The target was a multi-ubiquitin domain-containing protein. Its binding site spread across several strands and the loops beside them.

Target sequence: MPQPHEIKITVTSALAEHPYQHDYDPQVTATSVLSDSLTAFGFASDGTTRYYLFHDGHEIPPEATVGELAGHAKALHLKLRTETTNG

The starting binder was an antibody Fv: VH: EVQLVQSGAEVKKPGASVKVSCKASGYINIISVFHWVRQAPGQGLEWIGYILFSSGKATYRRKFQGRVTMTADTSTSTVYMELSSLRSEDTAVYYCARANVDTGDLEYWGQGTLVTVSS VL: DVQVTQSPSSLSASVGDRVTITCRSSQSLEDLHGVYLLSWYLHKPGKAPQLLIYEASNRASGVPDRFSGSGSGTDFTLTISSLQPEDFATYYCQQHLNLRLTFGQGTKVEIK

Backbone model:
């Protein structure tokens, strides 16, 4: 039985000197990747800041899987972005 | 809307230290990065370093390593830059600026603080 | 250290003129996403710098259409299509690879 192919995800942030990198099972969701990225960068949640992953000009839906995003690629580069409501 | 208000002008003698404050008047995203940039008379903009607001972790341009200390006080929404062993060439307007959390460009700037170092 | 060099260091122009300023980097400013980490700022005496262009070609909020940025790799240009009285200022390019900033030397745009 072939092993599931892991996909190397690299997440960058404009506020982090170094990217976060990790190999993910294709079924892992963007929500999980986002959570891991926030932990790696030391970014906290304050209830008014929304974090999201961004790829190829678009916000990634939270339910999207790593496999769906990568297609046939073995690696994928994502941006961490924020949306803050002041109110 | 974020506004950055810096402390007032300072006159110092060579060898002294100066501590400049930068207070945000609106809500600060907990992951904010603040840069310090200066402009000496007749010169261009010169980067000094940055501080991560929530953690207080700072990174300095090599030229300033050992003479600069940046700190943050999250309870007052204020960041500080202290420059020690002042020389006449440290005379400059010192700016704080907040980086855009998504692009890293400097979207918000303080009004600047003139520091004059003279005998 | 990544260096950026502007040209010219100063220029004289009239209201209505087209102005171009160039910025050259010692290495490619492209990040892992194909984005160029190059910004342009306007600076007037007694005022804080103002962001004009980010990621080489995007206008910052509130910046008039007469300002445009272009370029890739190591070579970048700021263009002001029709100078206005409020545009006489010093302009800086700035790179921020790895969160470390370098500013160009500045280009002073003066009234002819």
């Amino acid at each position: 039985m072939p092993q599931p192919h892991e996909i190397k995800i690299t997440v960058t942030s404009a506020l982090a000197e170094h990217p976060y990198q990790h190999d993910y099972d294709p079924q892992v969701t963007a929500t999980s990747v986002l959570s891991d990225s926030l932990t790696a960068f030391g970014f906290a949640s304050d209830g008014t800041t929304r974090y999201y992953l961004f790829h190829d000009g678009h916000e990634i839906p939270p339910e999207a899987t790593v496999g769906e995003l990568a297609g046939h690629a073995k690696a994928l580069h994502l941006k961490l972005r924020t949306e803050t409501t002041n109110g | 809307e974020v506004q950055l208000v810096q402390s007032g002008a300072e006159v110092k003698k060579p060898g002294a230290s100066v501590k400049v404050s930068c207070k945000a008047s609106g809500y600060i995203n907990i992951i904010s990065v603040f840069h310090w940039v200066r402009q000496a008379p007749g010169q261009g903009l010169e980067w000094i370093g940055y501080i991560l607001f929530s953690s207080g972790k700072a990174t300095y341009r090599r030229k300033f390593q050992g003479r600069v200390t940046m700190t943050a006080d999250t309870s007052t929404s204020t960041v500080y830059m202290e420059l020690s062993s002042l020389r006449s060439e440290d005379t400059a307007v010192y700016y704080c600026a907040r980086a855009n959390v998504d692009t890293g460009d400097l979207e918000y700037w303080g009004q600047g603080t003139l520091v004059t170092v003279s005998s | 250290d990544v260096q950026v060099t502007q040209s010219p260091s100063s220029l004289s122009a009239s209201v209505g003129d087209r102005v171009t300023i160039t910025c050259r980097s010692s290495q490619s400013l492209e990040d892992l996403h194909g984005v160029y980490l190059l910004s342009w700022y306007l600076h007037k005496p007694g005022k804080a710098p103002q962001l004009l262009i980010y990621e080489a070609s995007n206008r910052a909020s509130g910046v008039p259409d007469r300002f445009s940025g272009s370029g890739s790799g190591t070579d970048f240009t700021l263009t002001i299509s029709s100078l206005q009285p409020e545009d006489f200022a010093t302009y800086y390019c700035q790179q921020h690879l790895n969160l470390r900033l370098t500013f160009g030397q500045g280009t002073k745009v003066e009234i002819k």

Nothing here was measured experimentally; both structures and binding effects were computational predictions. Numbering runs sequentially along each chain, and antibody residues are marked heavy or light, while unmarked residues belong to the target.

In the starting model, heavy CDR-H1 lay along the target stretch from F43 to Y51, CDR-H3 reached R81 and T82, and light CDR-L1 met the strands carrying T12 and H77 to K79. Hydrophobic side chains from both antibody chains gathered around target L15. Each mutant was compared with the parent sequence, meaning the best design up to that point.

## Mutant 1: light 35

With V to L at light position 35, predicted binding was essentially unchanged. This CDR-L1 valine had no lasting contact with the target, and the longer leucine only grazed K79, apparently too lightly to matter. The parent sequence kept valine.

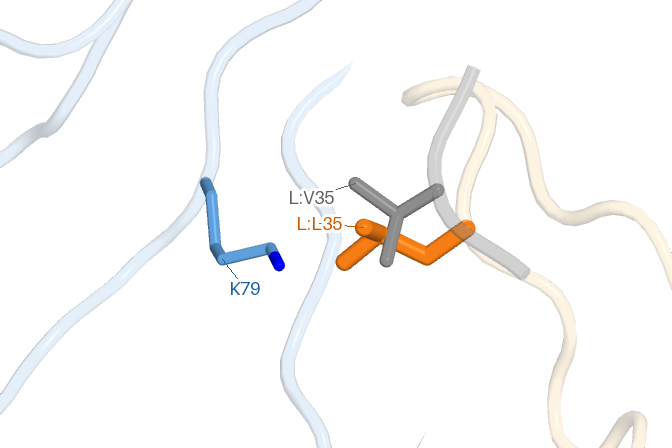
V to L at light position 35 beside target K79, with the old side chain gray, the new one orange and target residues blue. Dashes in these pictures mark polar contacts in a single prediction; the description keeps to bonds found in a majority of the models.

## Mutant 2: light 99

The computed effect of L to F at light position 99 was unfavorable. Leucine in CDR-L3 had rested against target L15, A16 and E17, whereas the mutant could not be placed reliably. A rigid aromatic ring may have fitted this loop poorly, and leucine stayed.

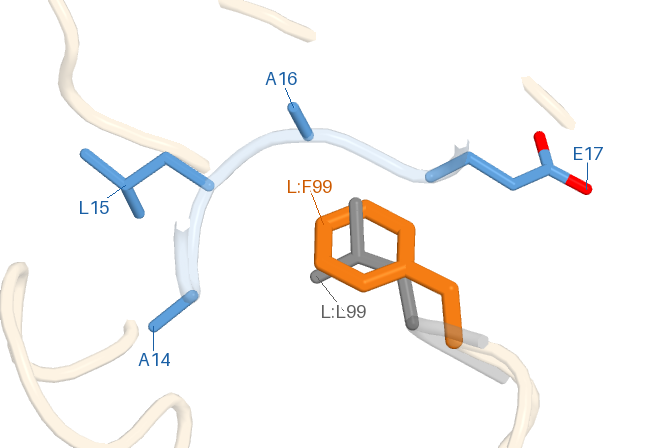
L to F at light position 99, with target A14, L15, A16 and E17.

## Mutant 3: heavy 31

Changing I to D at heavy position 31 made predicted binding stronger. Isoleucine had packed against target L15, F43 and Y51. Aspartate lay against F43 and A44 and formed hydrogen bonds to Y51 and the backbone of A44 and S45. Backbone amides and a tyrosine hydroxyl are good partners for a carboxylate, which probably explained the gain. Elsewhere, heavy D102 added packing against T82. This mutant became the parent sequence.

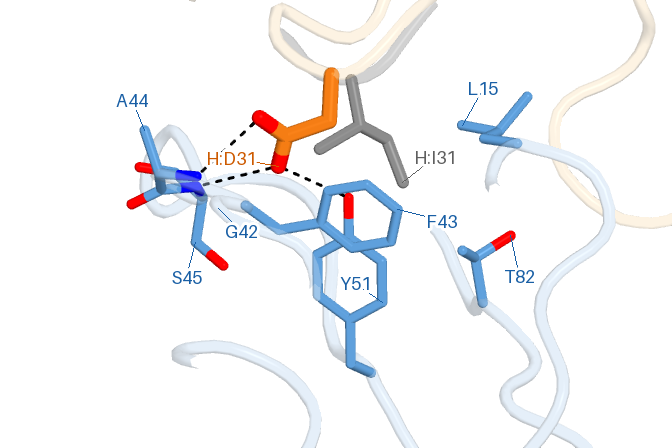
I to D at heavy position 31, with target L15, F43, A44, S45 and Y51.

## Mutant 4: light 32 and 55

With L to G at light position 32 and E to R at light position 55 included, the binder was expected to fall far short of the parent sequence. The leucine had touched target H77 and hydrogen-bonded to it through its own backbone; the CDR-L2 glutamate had no stable contact. No dependable complex emerged. Glycine may have removed packing and loosened CDR-L1, but the charge reversal could also have contributed. Both mutations were dropped.

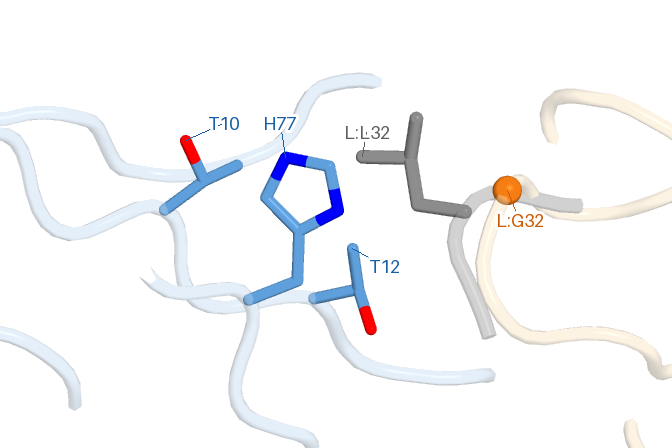
L to G at light position 32, overlaid on the parent pose near target T10, T12 and H77.

## Mutant 5: heavy 101 and 103

The mutant with V to L at heavy position 101 and T to Y at heavy position 103 was severely impaired in predicted binding. In CDR-H3, valine had sat against target L15 and T82, while threonine only brushed A14. The mutant's placement was uncertain, so crowding by the larger side chains was only a plausible explanation. Neither was kept.

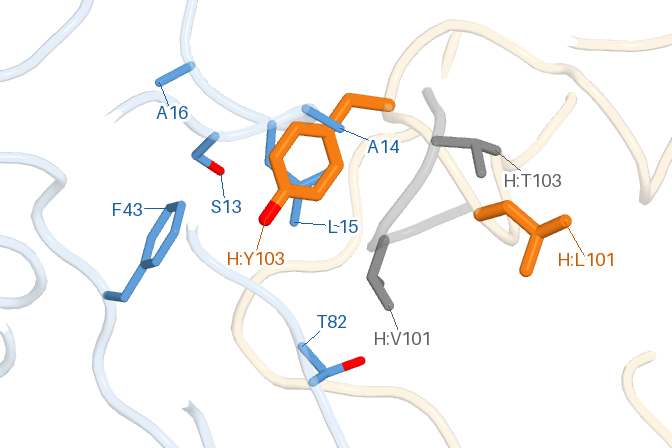
V to L at heavy position 101 and T to Y at 103, overlaid on the parent pose near target A14, L15 and T82.

## Mutant 6: heavy 29 and 30

Together, N to Y at heavy position 29 and I to T at heavy position 30 had a strongly unfavorable computed effect. Asparagine had hydrogen-bonded to target T49 and Y51, and isoleucine had leaned on S45 and D46. The mutant found no convincing bound arrangement and was set aside. Tyrosine may have been too bulky for the polar niche, or threonine too small to preserve the packing.

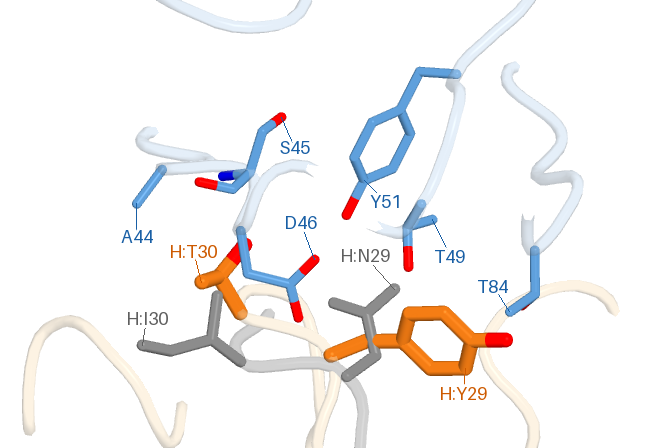
N to Y at heavy position 29 and I to T at 30, overlaid on the parent pose near target S45, D46, T49 and Y51.

## Mutant 7: light 33

Changing H to M at light position 33 made predicted binding much weaker. Histidine had hydrogen-bonded to target T12 while lying across H77, L78 and K79. Methionine offers neither a flat ring nor comparable hydrogen bonding, which might explain the loss, although its own contacts could not be established. Histidine remained.

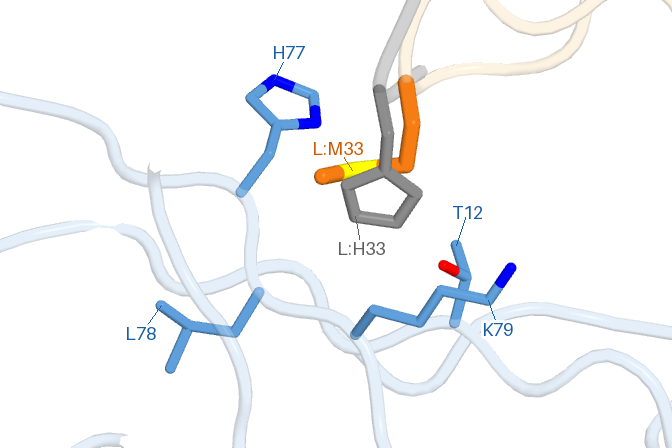
H to M at light position 33, with target T12, H77, L78 and K79.

## Mutant 8: heavy 102

With D to N at heavy position 102 included, the binder was predicted to outbind the parent sequence. Asparagine preserved the packing against target R81 and T82 and the hydrogen bond to the T82 backbone. It gave up aspartate's salt bridge to R81 and hydrogen bond to the T82 side chain, and heavy I30 and heavy D31 lost contacts with S45.

The contacts alone did not explain the improvement. One possibility was that a neutral amide cost less to remove from water than a carboxylate. The mutation was carried forward.

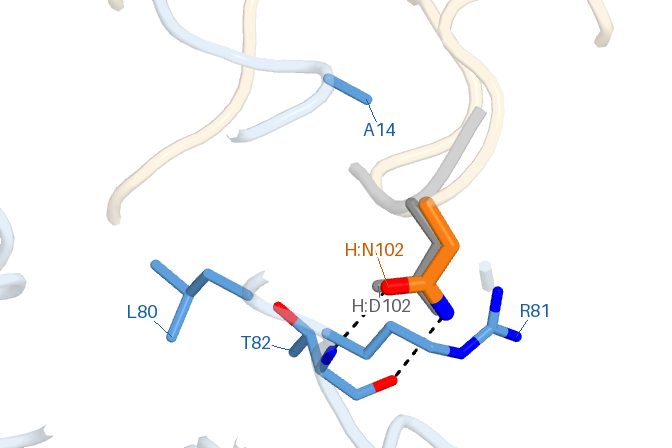
D to N at heavy position 102, with target A14, L80, R81 and T82.

## Mutant 9: heavy 100 and 104

For N to L at heavy position 100 combined with G to Y at heavy position 104, modelled binding was greatly impaired. Both original residues had skimmed target A14, and the asparagine also L15. The mutant gave no trustworthy structure and was discarded. These lightly contacting positions may have mattered for the shape of CDR-H3, or had little room for bulk.

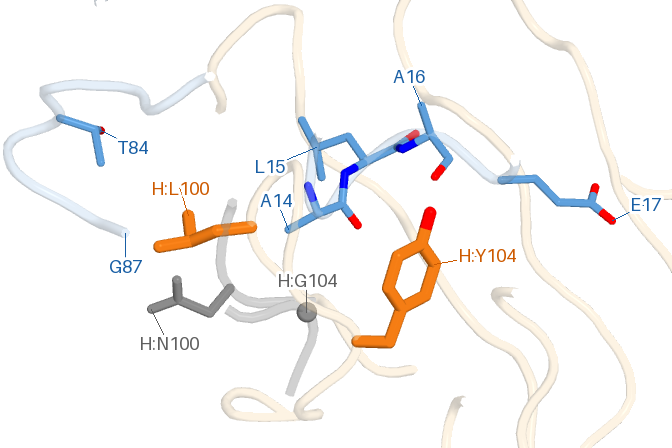
N to L at heavy position 100 and G to Y at 104, overlaid on the parent pose near target A14 to E17.

## Mutant 10: heavy 34 and 101

The predicted effect of F to Y at heavy position 34 with V to A at heavy position 101 was strongly favorable. Neither aromatic residue made steady contact with the target. Alanine still met L15 but lacked valine's contact with T82. Meanwhile, heavy N29 gained packing against T49, light H33 gained packing against T12, and heavy D31 recovered its hydrogen bond to the S45 backbone.

The smaller alanine may have let the interface settle, or tyrosine may have supported the loops from within; their contributions could not be separated. Both entered the parent sequence.

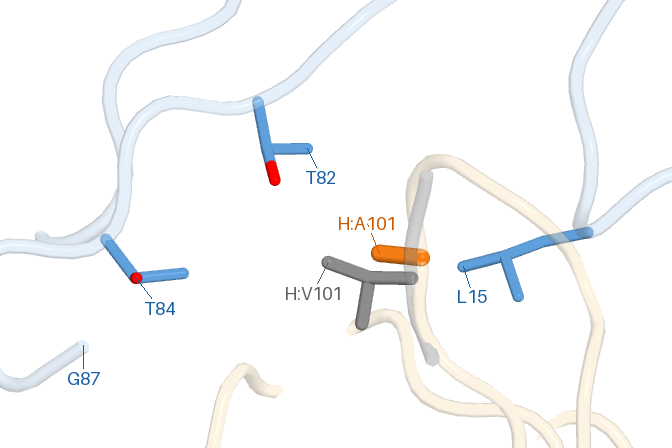
V to A at heavy position 101, with target L15, T82, T84 and G87.

## Mutant 11: heavy 31 and 99

Combining D to M at heavy position 31 with A to L at heavy position 99 weakened predicted binding. Methionine touched only target F43, forfeiting aspartate's hydrogen bonds to A44, S45 and Y51. The new leucine merely brushed A14 and L15, much as alanine had brushed L15. Heavy L52 also lost contact with F43, and light L99 with L15. The missing hydrogen bonds were a likely cause, though not an isolated one, and neither mutation was retained.

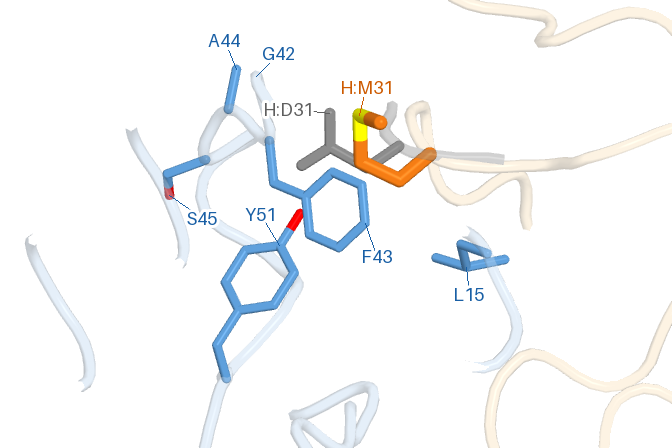
D to M at heavy position 31, with target F43, A44, S45 and Y51.

## Mutant 12: heavy 101

Carrying A to K at heavy position 101, the binder was expected to underperform the parent sequence by a wide margin. Lysine still reached target L15, but light L99 lost that contact, heavy L52 left F43, and heavy D31 lost its bond to S45. A long, charged side chain beside this hydrophobic patch probably disturbed the surrounding fit. Alanine stayed.

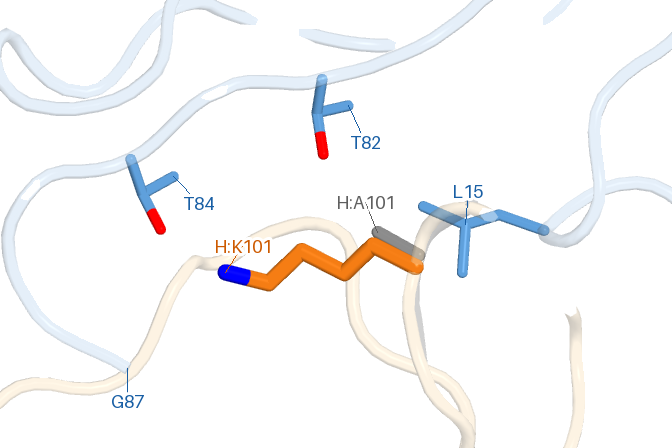
A to K at heavy position 101, with target L15, T82, T84 and G87.

## Mutant 13: heavy 29

In predicted binding, the N to H mutant at heavy position 29 was impaired. Asparagine had both packed against and hydrogen-bonded to target T49, whereas histidine rested on T84. The backbone of heavy I30 gained a hydrogen bond to D46, but heavy D31 lost its bond to S45. The compact amide seemed better suited to this loop and was kept.

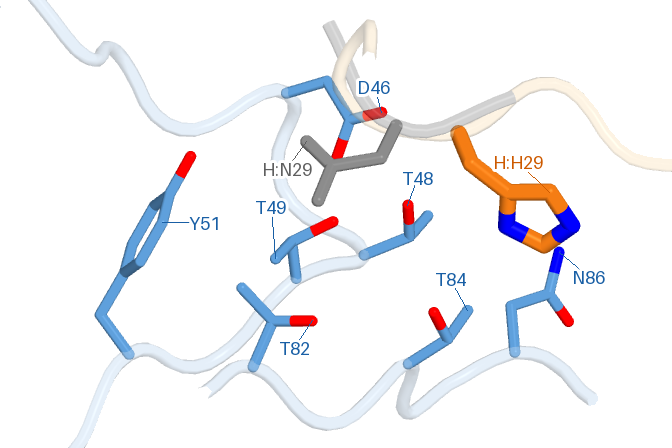
N to H at heavy position 29, with target D46, T49, Y51 and T84.

## Mutant 14: heavy 102

The computed effect of N to S at heavy position 102 was strongly unfavorable. Asparagine had lain against target R81 and bonded to the T82 backbone, while serine only grazed A14, R81 and T82. Serine was probably too short, and a new hydrogen bond from heavy Y27 to the T48 backbone did not compensate. Neutrality alone appeared insufficient here, and asparagine remained.

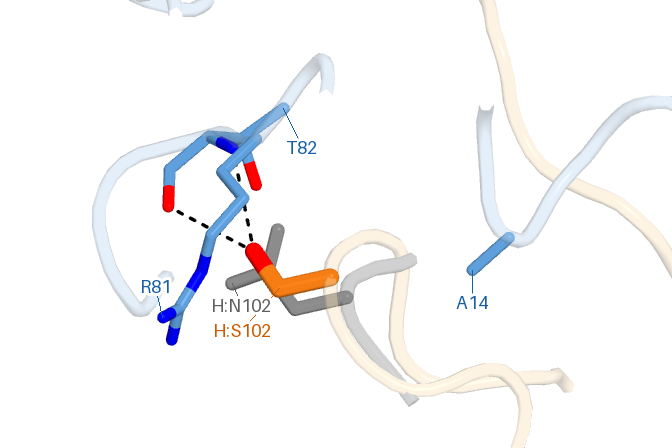
N to S at heavy position 102, with target A14, R81 and T82.

## Mutant 15: heavy 30 and light 33

Pairing I to S at heavy position 30 with H to F at light position 33 made predicted binding weaker. Serine lost isoleucine's packing against target A44 and D46 and scarcely reached T49. Phenylalanine preserved histidine's packing against T12 and H77 to K79, but not the T12 hydrogen bond. Heavy D31 also lost its F43 contact and its bonds to the A44 and S45 backbone. Either mutation could have been responsible, and neither was adopted.

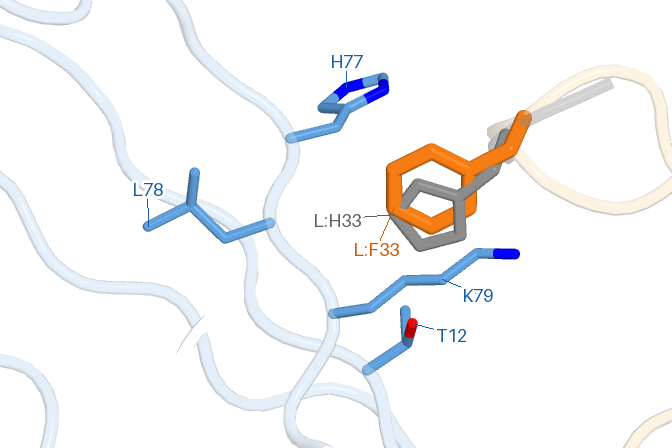
H to F at light position 33, with target T12, H77, L78 and K79.

## What the predictions favored

The best design was mutant 10, predicted to bind far better than the start. Its mutations all lay in the heavy chain: I to D at position 31, F to Y at 34, V to A at 101 and D to N at 102.

Final sequence: VH: EVQLVQSGAEVKKPGASVKVSCKASGYINIDSVYHWVRQAPGQGLEWIGYILFSSGKATYRRKFQGRVTMTADTSTSTVYMELSSLRSEDTAVYYCARANANTGDLEYWGQGTLVTVSS VL: DVQVTQSPSSLSASVGDRVTITCRSSQSLEDLHGVYLLSWYLHKPGKAPQLLIYEASNRASGVPDRFSGSGSGTDFTLTISSLQPEDFATYYCQQHLNLRLTFGQGTKVEIK

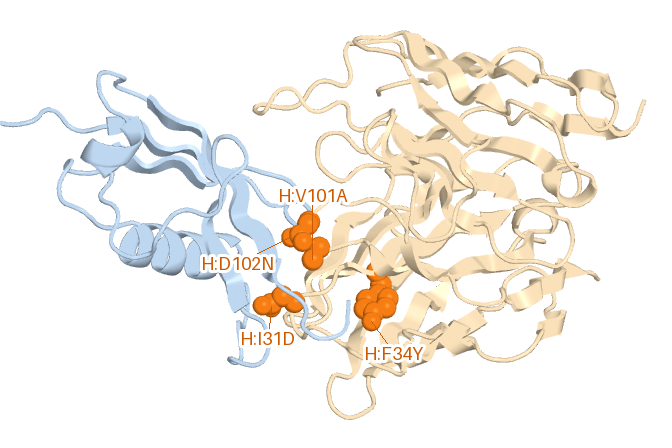
The whole final complex, with the target pale blue, the binder pale orange and side chains that differ from the start as orange spheres.

The predictions favored compact hydrophobic side chains around target L15, supplied by heavy V33, heavy A101 and light L99, with heavy L52 against F43. Around that patch, they favored polar groups of suitable reach: aspartate at heavy 31 for Y51 and the A44 and S45 backbone, asparagine at heavy 29 for T49, and asparagine at heavy 102 for the T82 backbone. At light 33, histidine combined ring packing with a hydrogen bond to T12. Heavy I30 and light L32 added packing, while heavy Y50 and light R100, neither of which was varied, engaged E17.

The predictions argued against lysine at heavy 101, phenylalanine at light 99, rings at heavy 29, serine at heavy 102, and nonpolar side chains at heavy 31 or light 33. Paired mutations also suggested avoiding extra bulk in CDR-H3 and smaller residues at heavy 30 or light 32. Overall, the modelled target preferred a close, uncrowded fit at L15, surrounded by well-placed hydrogen bonds.